An aspartate sat at the edge of this site, in a loop just beyond a strand, offering its negative charge to an approaching antibody. It belonged to our target, the small ribosomal subunit protein uS17 from Pseudomonadota.

Here is the target: MTTTSENKLTRKTLGTVTSDKMQKSATVLVERKIKHPVYGKYIKKSNKIHVHDELNVCQVGDTVLIEECAPISKTKSWKLSKVISDNSKGQEQ

And here is the starting antibody Fv: VH: EVQLQQSGPELVKPGASVKMSCKASGYELAGYRMHWNKQSHGKSLEWIGYIFQLYDLIGYNHKFKGKATLTVDKSSSTAYMDVRTLTSEDSAVYYCGRQYKRVLEYWGQGTTLTVSS VL: DVLMTQTPLSLPVSLGDQASISCRSSQTLQDSNGENFLEWYLQKPGQSPKLLIYKGSNRASGVPDRFSGSGSGTDFTLKISRVEAEDLGVYYCFQNFHKPLTFGGGTKLEIK

Computed backbone of the complex, before any changes:
Amino acid sequence: MTTTSENKLTRKTLGTVTSDKMQKSATVLVERKIKHPVYGKYIKKSNKIHVHDELNVCQVGDTVLIEECAPISKTKSWKLSKVISDNSKGQEQ
Amino acid sequence: EVQLQQSGPELVKPGASVKMSCKASGYELAGYRMHWNKQSHGKSLEWIGYIFQLYDLIGYNHKFKGKATLTVDKSSSTAYMDVRTLTSEDSAVYYCGRQYKRVLEYWGQGTTLTVSS
Amino acid sequence: DVLMTQTPLSLPVSLGDQASISCRSSQTLQDSNGENFLEWYLQKPGQSPKLLIYKGSNRASGVPDRFSGSGSGTDFTLKISRVEAEDLGVYYCFQNFHKPLTFGGGTKLEIK
């Protein structure tokens, strides 16, 4: 069953935690593919997003799902939705 | 204060299974990764795996996949490890440990498992 | 798997000596921000391991300043400036960067 909150769709994306040093915050690297405006080929772009981590559960290397939320601060309008895996590199089989 | 209290020593026969416990106090168990490590007598430590209950994440060292099973009962703040099909090679001291921000700081006192016929 | 090689395997000392223990990893333990995910532990006879150093060079709470960690990437060193009786035991390095997580083989610090 999907959520019944049909009047609001929150934007969610995957990323990798690159910093976990601050209380209740993490920096998450999000990669996207965009079409080059001149050559038409797809290229990778990446952004670092400041993410609210209320429970202090993010750690460097985690793959996380983040979602947009009402601004928590001037620089944070994303929050942690879910930790997907720990360590994006060398993941155990 | 953070404390990890492990269950007492076990003496079991080959072929049996054992379930050992690690009771956490002083913090919310489900919100931290709990690791398990094995130390055979006179040898170094081997990482078994971890469990992160909040997001239903479990990771196993490939060497222990199918051998060890990690669970958490959050109502009793207790982590468990079930080790199956025991042989003498499973005789060791087993430690639980709490990780925070990729640092494995707090360890239990260890559970000694002896597998003997 | 990342191999963690400690040298020496045994380090006999007199009390008050300086001691130096090496740990070398088969892969870098340094992330893109320059942090090193290498820990040092001391295990005294009959006890669980105790954290001494985390992230290569940071002393854990309550650890005397005679312990220092250094190094980066693949090469790490633990130094004890003046060995005391309570420092005797087996020292382990541990990497928390690549799965599976792995320990070094240990270095026994013992009286000459």

Every structure was computed, and every effect came from comparing predicted interfaces, with nothing measured. I'll number each chain sequentially and mark antibody residues VH or VL, so unmarked residues belong to the target.

That aspartate, D86, initially met VH Y50 and VL K99. Nearby, VH F52, Y55 and L57 covered the strand around V83, while CDR-H3 lay along the loop from N56 to V60. Each design was built on the running best and compared with it.

With VH Y50S, VH K101E and VL K99L, the antibody was predicted to bind far less tightly. No reliable pose emerged. The mutations removed side chains that held D86 and put an acid where VH K101 had rested against D20. Either could have hurt.

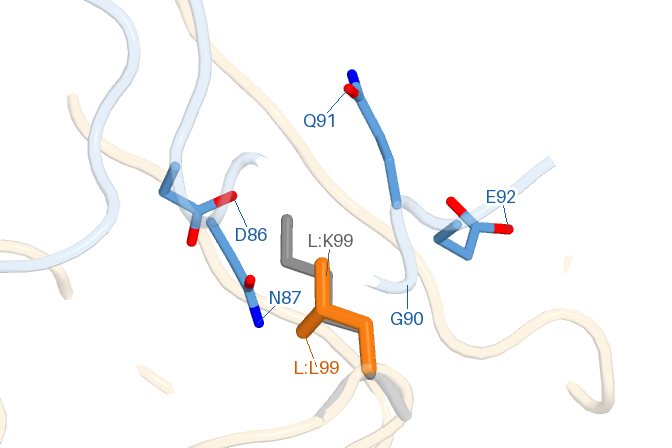
VL K99L is overlaid on the earlier pose near D86 and N87, with the old side chain gray, the new one orange and target residues blue. Throughout, dashed lines are the polar contacts of just the one model drawn; the description keeps to bonds found in a majority of the models.

The variant carrying VH K101I, VL E35D and VL K99R probably bound far worse, and the prediction could not place it. Originally, VH K101 had hydrogen-bonded to the C58 backbone, and VL E35 had paired with K21. Isoleucine has no side-chain donor and aspartate has less reach, though neither was tested alone.

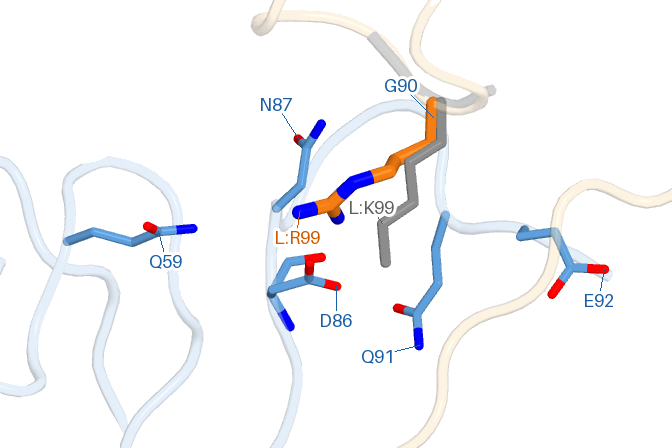
VL K99R is overlaid on the earlier pose near Q59, D86 and N87.

If VL K99S were made, the model suggested, binding would improve. This CDR-L3 position gave up its salt bridge with D86 and merely brushed Q91, while VH K101 gained a hydrogen bond to the N56 backbone. VH R33 and R102 now paired with D86, perhaps making the lysine dispensable. This became the running best.

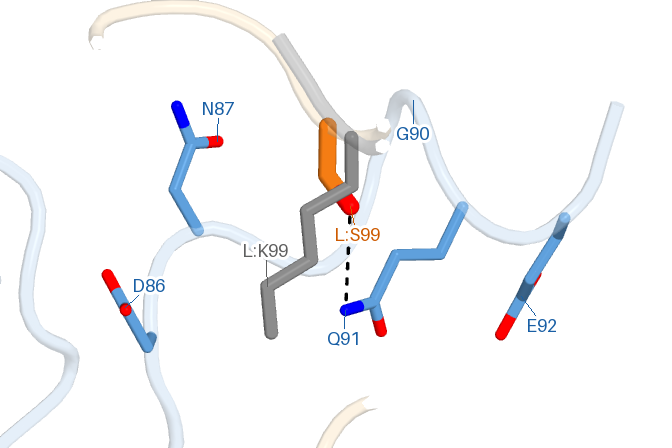
VL K99S is shown with D86, N87 and Q91.

VL L29V was computed to be binding-neutral. Neither leucine nor valine at this CDR-L1 position made lasting contact with the target, so the running best stood.

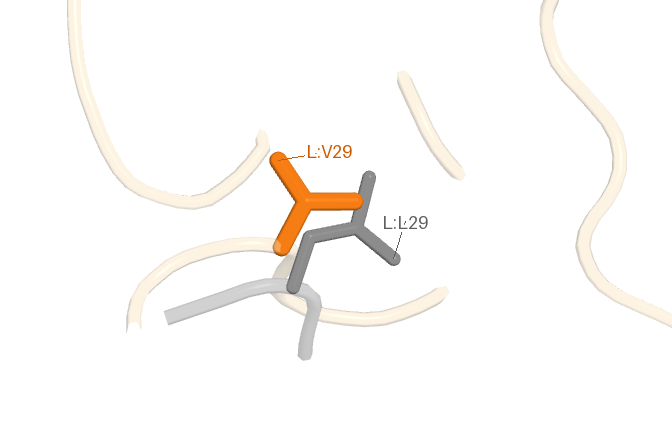
VL L29V is shown with no target residue close enough to draw.

With VL S99N, the modelled antibody appeared to bind about as tightly. Asparagine only grazed D86 and K89, and VH R33 lost its salt bridge with D86. Apparently either small polar residue would do, and serine stayed.

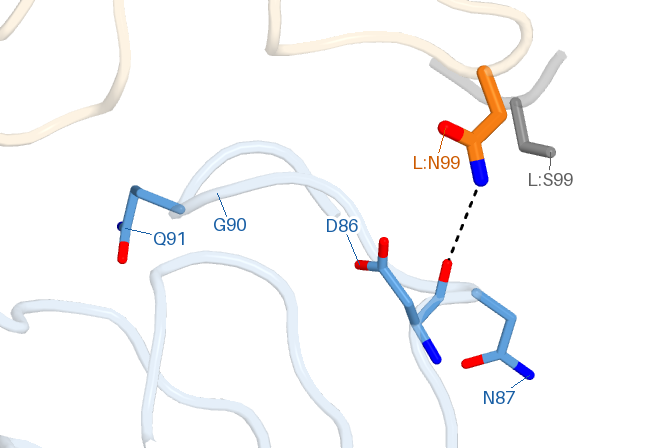
VL S99N is shown beside D86, N87 and Q91.

The VH L57D, VH R102P and VL S99K variant was predicted to bind far worse, with no trustworthy pose. Aspartate put charge where leucine had covered V83 and I84. Proline, which lacks an amide hydrogen, replaced an arginine bonded to Q59, V60 and D86. Both looked costly, and the returning lysine further confused the blame.

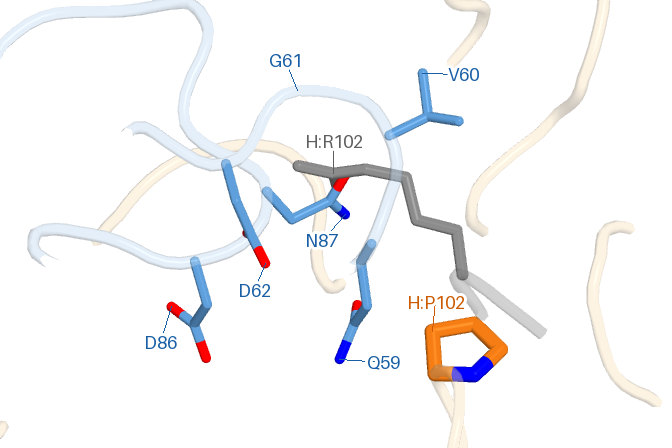
VH R102P is shown with Q59, V60 and D86.

Had VH Y50L and VL N33Q been made, binding would probably have been compromised. Leucine hardly reached D86, where tyrosine had packed, and the longer glutamine lost asparagine's hydrogen bond to the T18 backbone. VH K101 also let go of D20, N56 and C58, so the damage seemed to spread.

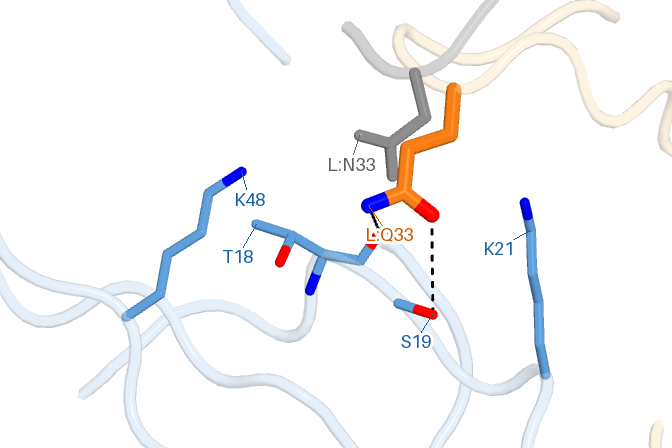
VL N33Q is shown near T18, S19 and K21.

VH L54R with VH K101F was a predicted loss for binding. VH position 54 stayed marginal, but phenylalanine traded the lysine's backbone hydrogen bonds for packing on M22, Q23 and N56. The pose shifted, and VH R102 lost its backbone bond to Q59 while pairing with D20. The new contacts apparently did not repay the old.

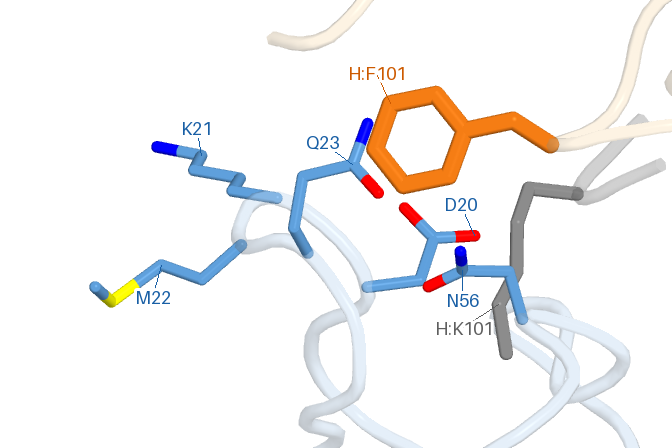
VH K101F is shown near D20, M22, Q23 and N56, with the old binder overlaid on the new pose.

With VH R33Y, VL F37L and VL P100R, computed binding was weaker. In CDR-H1, tyrosine still packed on Q59 and hydrogen-bonded to D62, but gave up the salt bridges with D62 and D86 and the bond to the V57 backbone. VL L37 fell short of V60, and VL position 100 remained out of contact. Lost charge pairing and lost packing were both plausible causes.

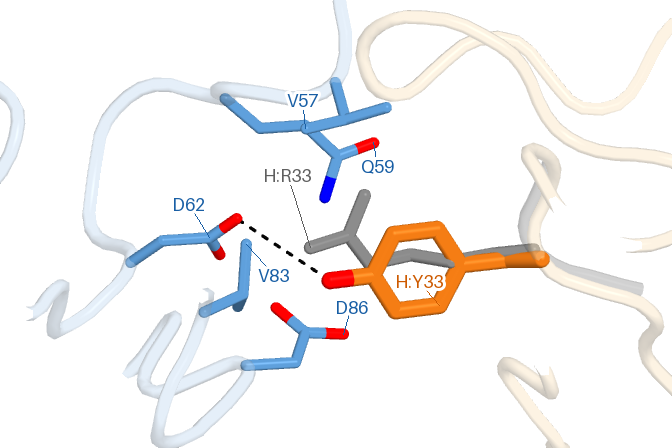
VH R33Y is shown among V57, Q59, D62 and D86.

The VH Y55I variant probably bound far worse, and its predicted pose was unreliable. Here we had a single mutation to blame. The CDR-H2 tyrosine had lain against K82 and V83, and I would infer that a branched aliphatic group could not substitute for its broad phenolic ring.

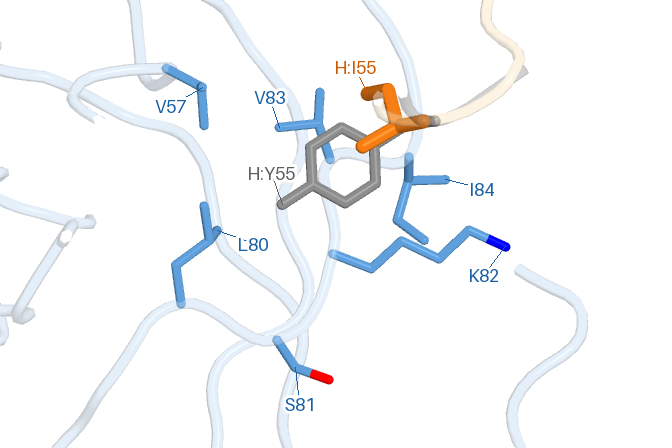
VH Y55I is overlaid on the earlier pose beside K82 and V83.

If VH R102D were made, predicted binding would be severely compromised. Aspartate still packed on Q59 and even paired with K89, but it sat close to the like-charged D20. The hydrogen bonds to Q59 and V60 and the salt bridge with D86 disappeared, as did VH K101's backbone contacts. This acidic neighborhood seemed to suit a positive charge.

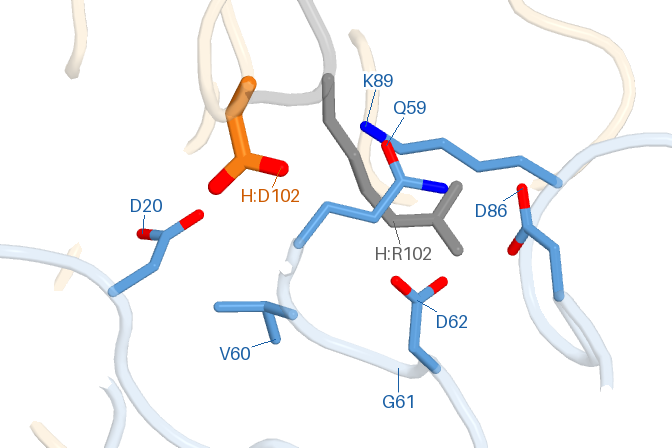
VH R102D is shown with D20, Q59, D86 and K89.

Together, VH R33N, Y50N and Y55F were a large computed loss, leaving no dependable pose. The short asparagines replaced residues that had reached D62 and D86, while phenylalanine kept the ring beside K82 but dropped its hydroxyl. We could not tell whether that hydroxyl mattered.

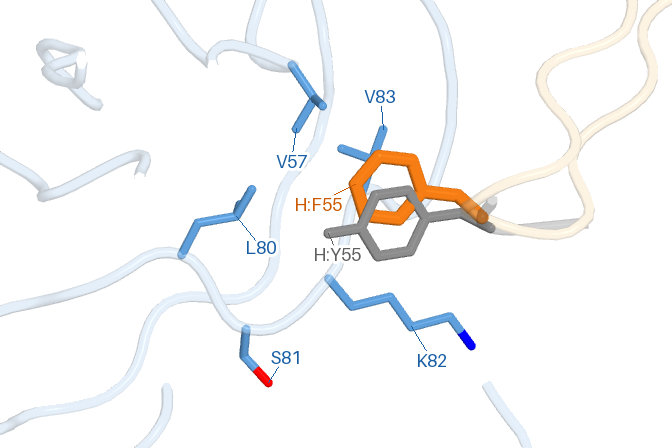
VH Y55F is overlaid on the earlier pose near K82 and V83.

With VH G31Y and VH L57V, the antibody was predicted to bind more tightly. Glycine had scarcely touched V57, whereas tyrosine packed on L55. The smaller valine eased away from V83 and I84, and VH R33 lost its salt bridge with D86. Covering an exposed leucine was an appealing explanation, but the mutations were not separated. Both entered the running best.

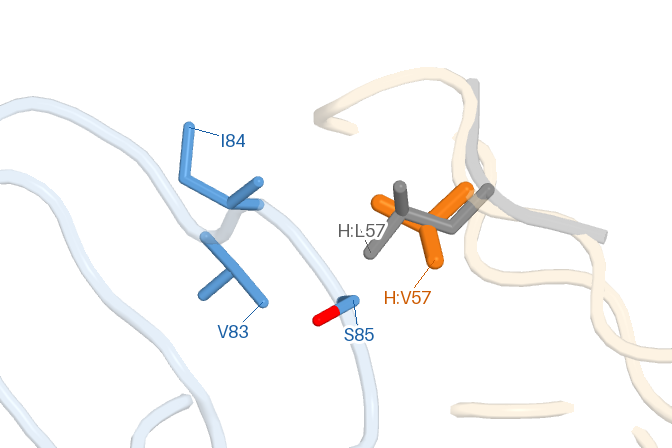
VH L57V is shown against V83, I84 and S85.

The VH Y55W and VH K101T variant bound far worse in the prediction, which found no convincing pose. Tryptophan may have been too bulky for the tyrosine's place against L80, K82 and V83. Threonine also lacked the reach and charge with which lysine had engaged D53 and the N56 and C58 backbone.

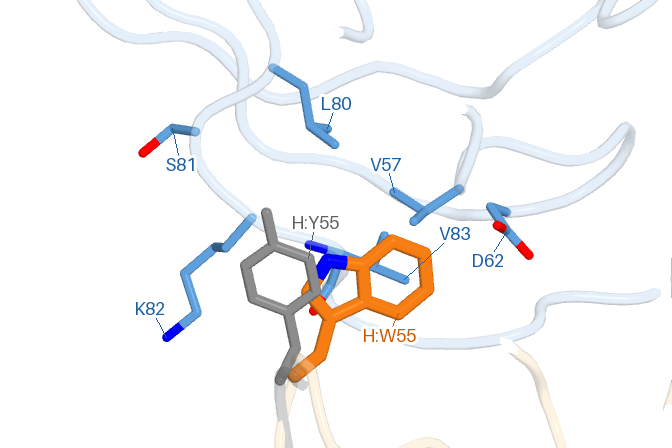
VH Y55W is overlaid on the earlier pose near L80, K82 and V83.

Had VH Q53A, VL N33G and VL A60F been made, predicted binding would have been essentially untouched. VH position 53 and VL position 60 had no stable contacts before or after. Glycine gave up the hydrogen bond to T18, suggesting that this bond was expendable. The running best stood.

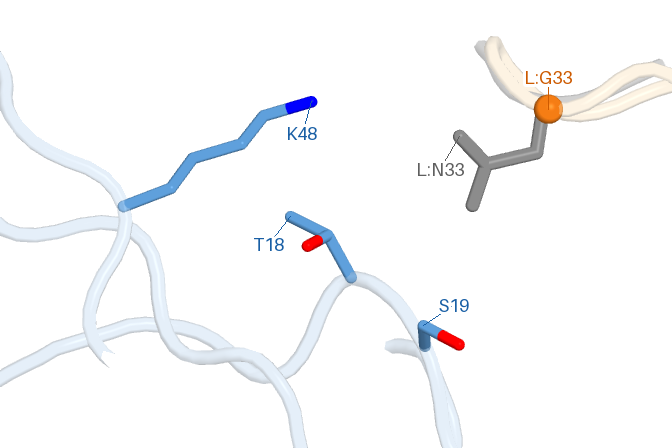
VL N33G is shown near T18, S19 and K48.

VH Y50R, VH Q99N and VL L29V were together a predicted gain for binding. Arginine kept the packing on D86 and added a salt bridge, while the shorter asparagine lost its predecessor's hydrogen bond to Q59. VH R33 regained D86 and VH V57 settled on S85, though VH K101 lost D53. VL L29V had been neutral alone, so added charge at D86 was the likeliest explanation, without being isolated. All three were carried forward.

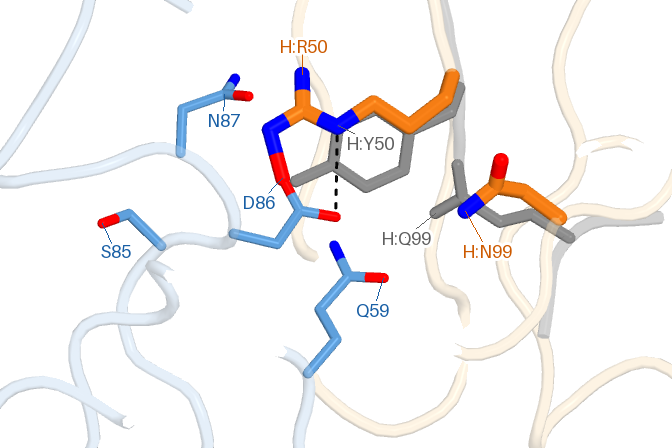
VH Y50R and VH Q99N are shown with Q59, S85 and D86.

With VH L54I and VL F37N, the modelled antibody appeared to bind less tightly. Isoleucine, like leucine, only skimmed L55, but asparagine abandoned phenylalanine's packing on V60. CDR-L1 rearranged its contacts, with VL D31 meeting V60 and VL S32 taking over the T18 bond, and VH V57 left S85. An acid was presumably poor cover for a valine, although either mutation could have contributed.

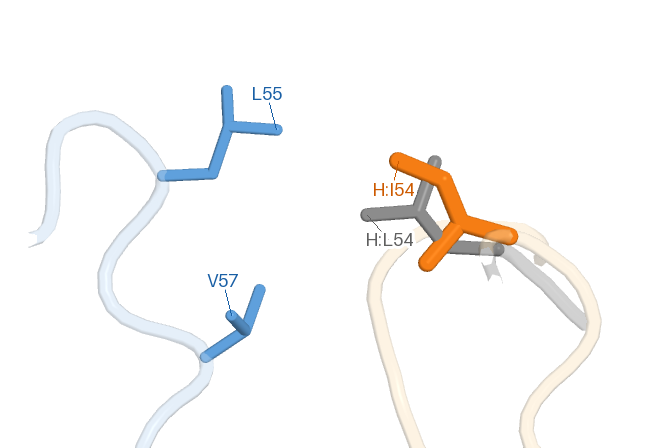
VH L54I is shown beside L55 and V57.

The best design overall therefore carried VH G31Y, Y50R, L57V and Q99N, with VL L29V and K99S. It had a confidently modelled interface and was predicted to bind far better than the start.

Here is its sequence: VH: EVQLQQSGPELVKPGASVKMSCKASGYELAYYRMHWNKQSHGKSLEWIGRIFQLYDVIGYNHKFKGKATLTVDKSSSTAYMDVRTLTSEDSAVYYCGRNYKRVLEYWGQGTTLTVSS VL: DVLMTQTPLSLPVSLGDQASISCRSSQTVQDSNGENFLEWYLQKPGQSPKLLIYKGSNRASGVPDRFSGSGSGTDFTLKISRVEAEDLGVYYCFQNFHSPLTFGGGTKLEIK

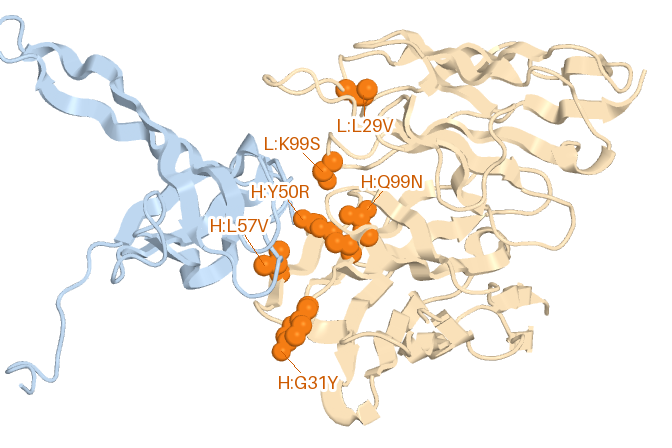
The final complex is shown with the target pale blue, the binder pale orange and side chains that differ from the start as orange spheres.

So what did this target want? The predictions favored long, positive side chains at its polar center: arginines at VH 33 and 50 for D62 and D86, arginine at VH 102 along Q59 and V60, and lysine at VH 101 reaching the N56 and C58 backbone. Around them, they favored aromatic cover, with VH Y55 on K82 and V83, VH F52 on V57 and V83, VH Y31 on L55 and VL F37 on V60. Valine sufficed at VH 57, and a small polar residue suited VL 99.

The clearest things to avoid were an acid at VH 102 and isoleucine in place of VH Y55, each a large predicted loss on its own. Replacing VH K101, VH R33 or VL F37 also fared poorly every time, but always alongside other mutations, so those warnings were less certain.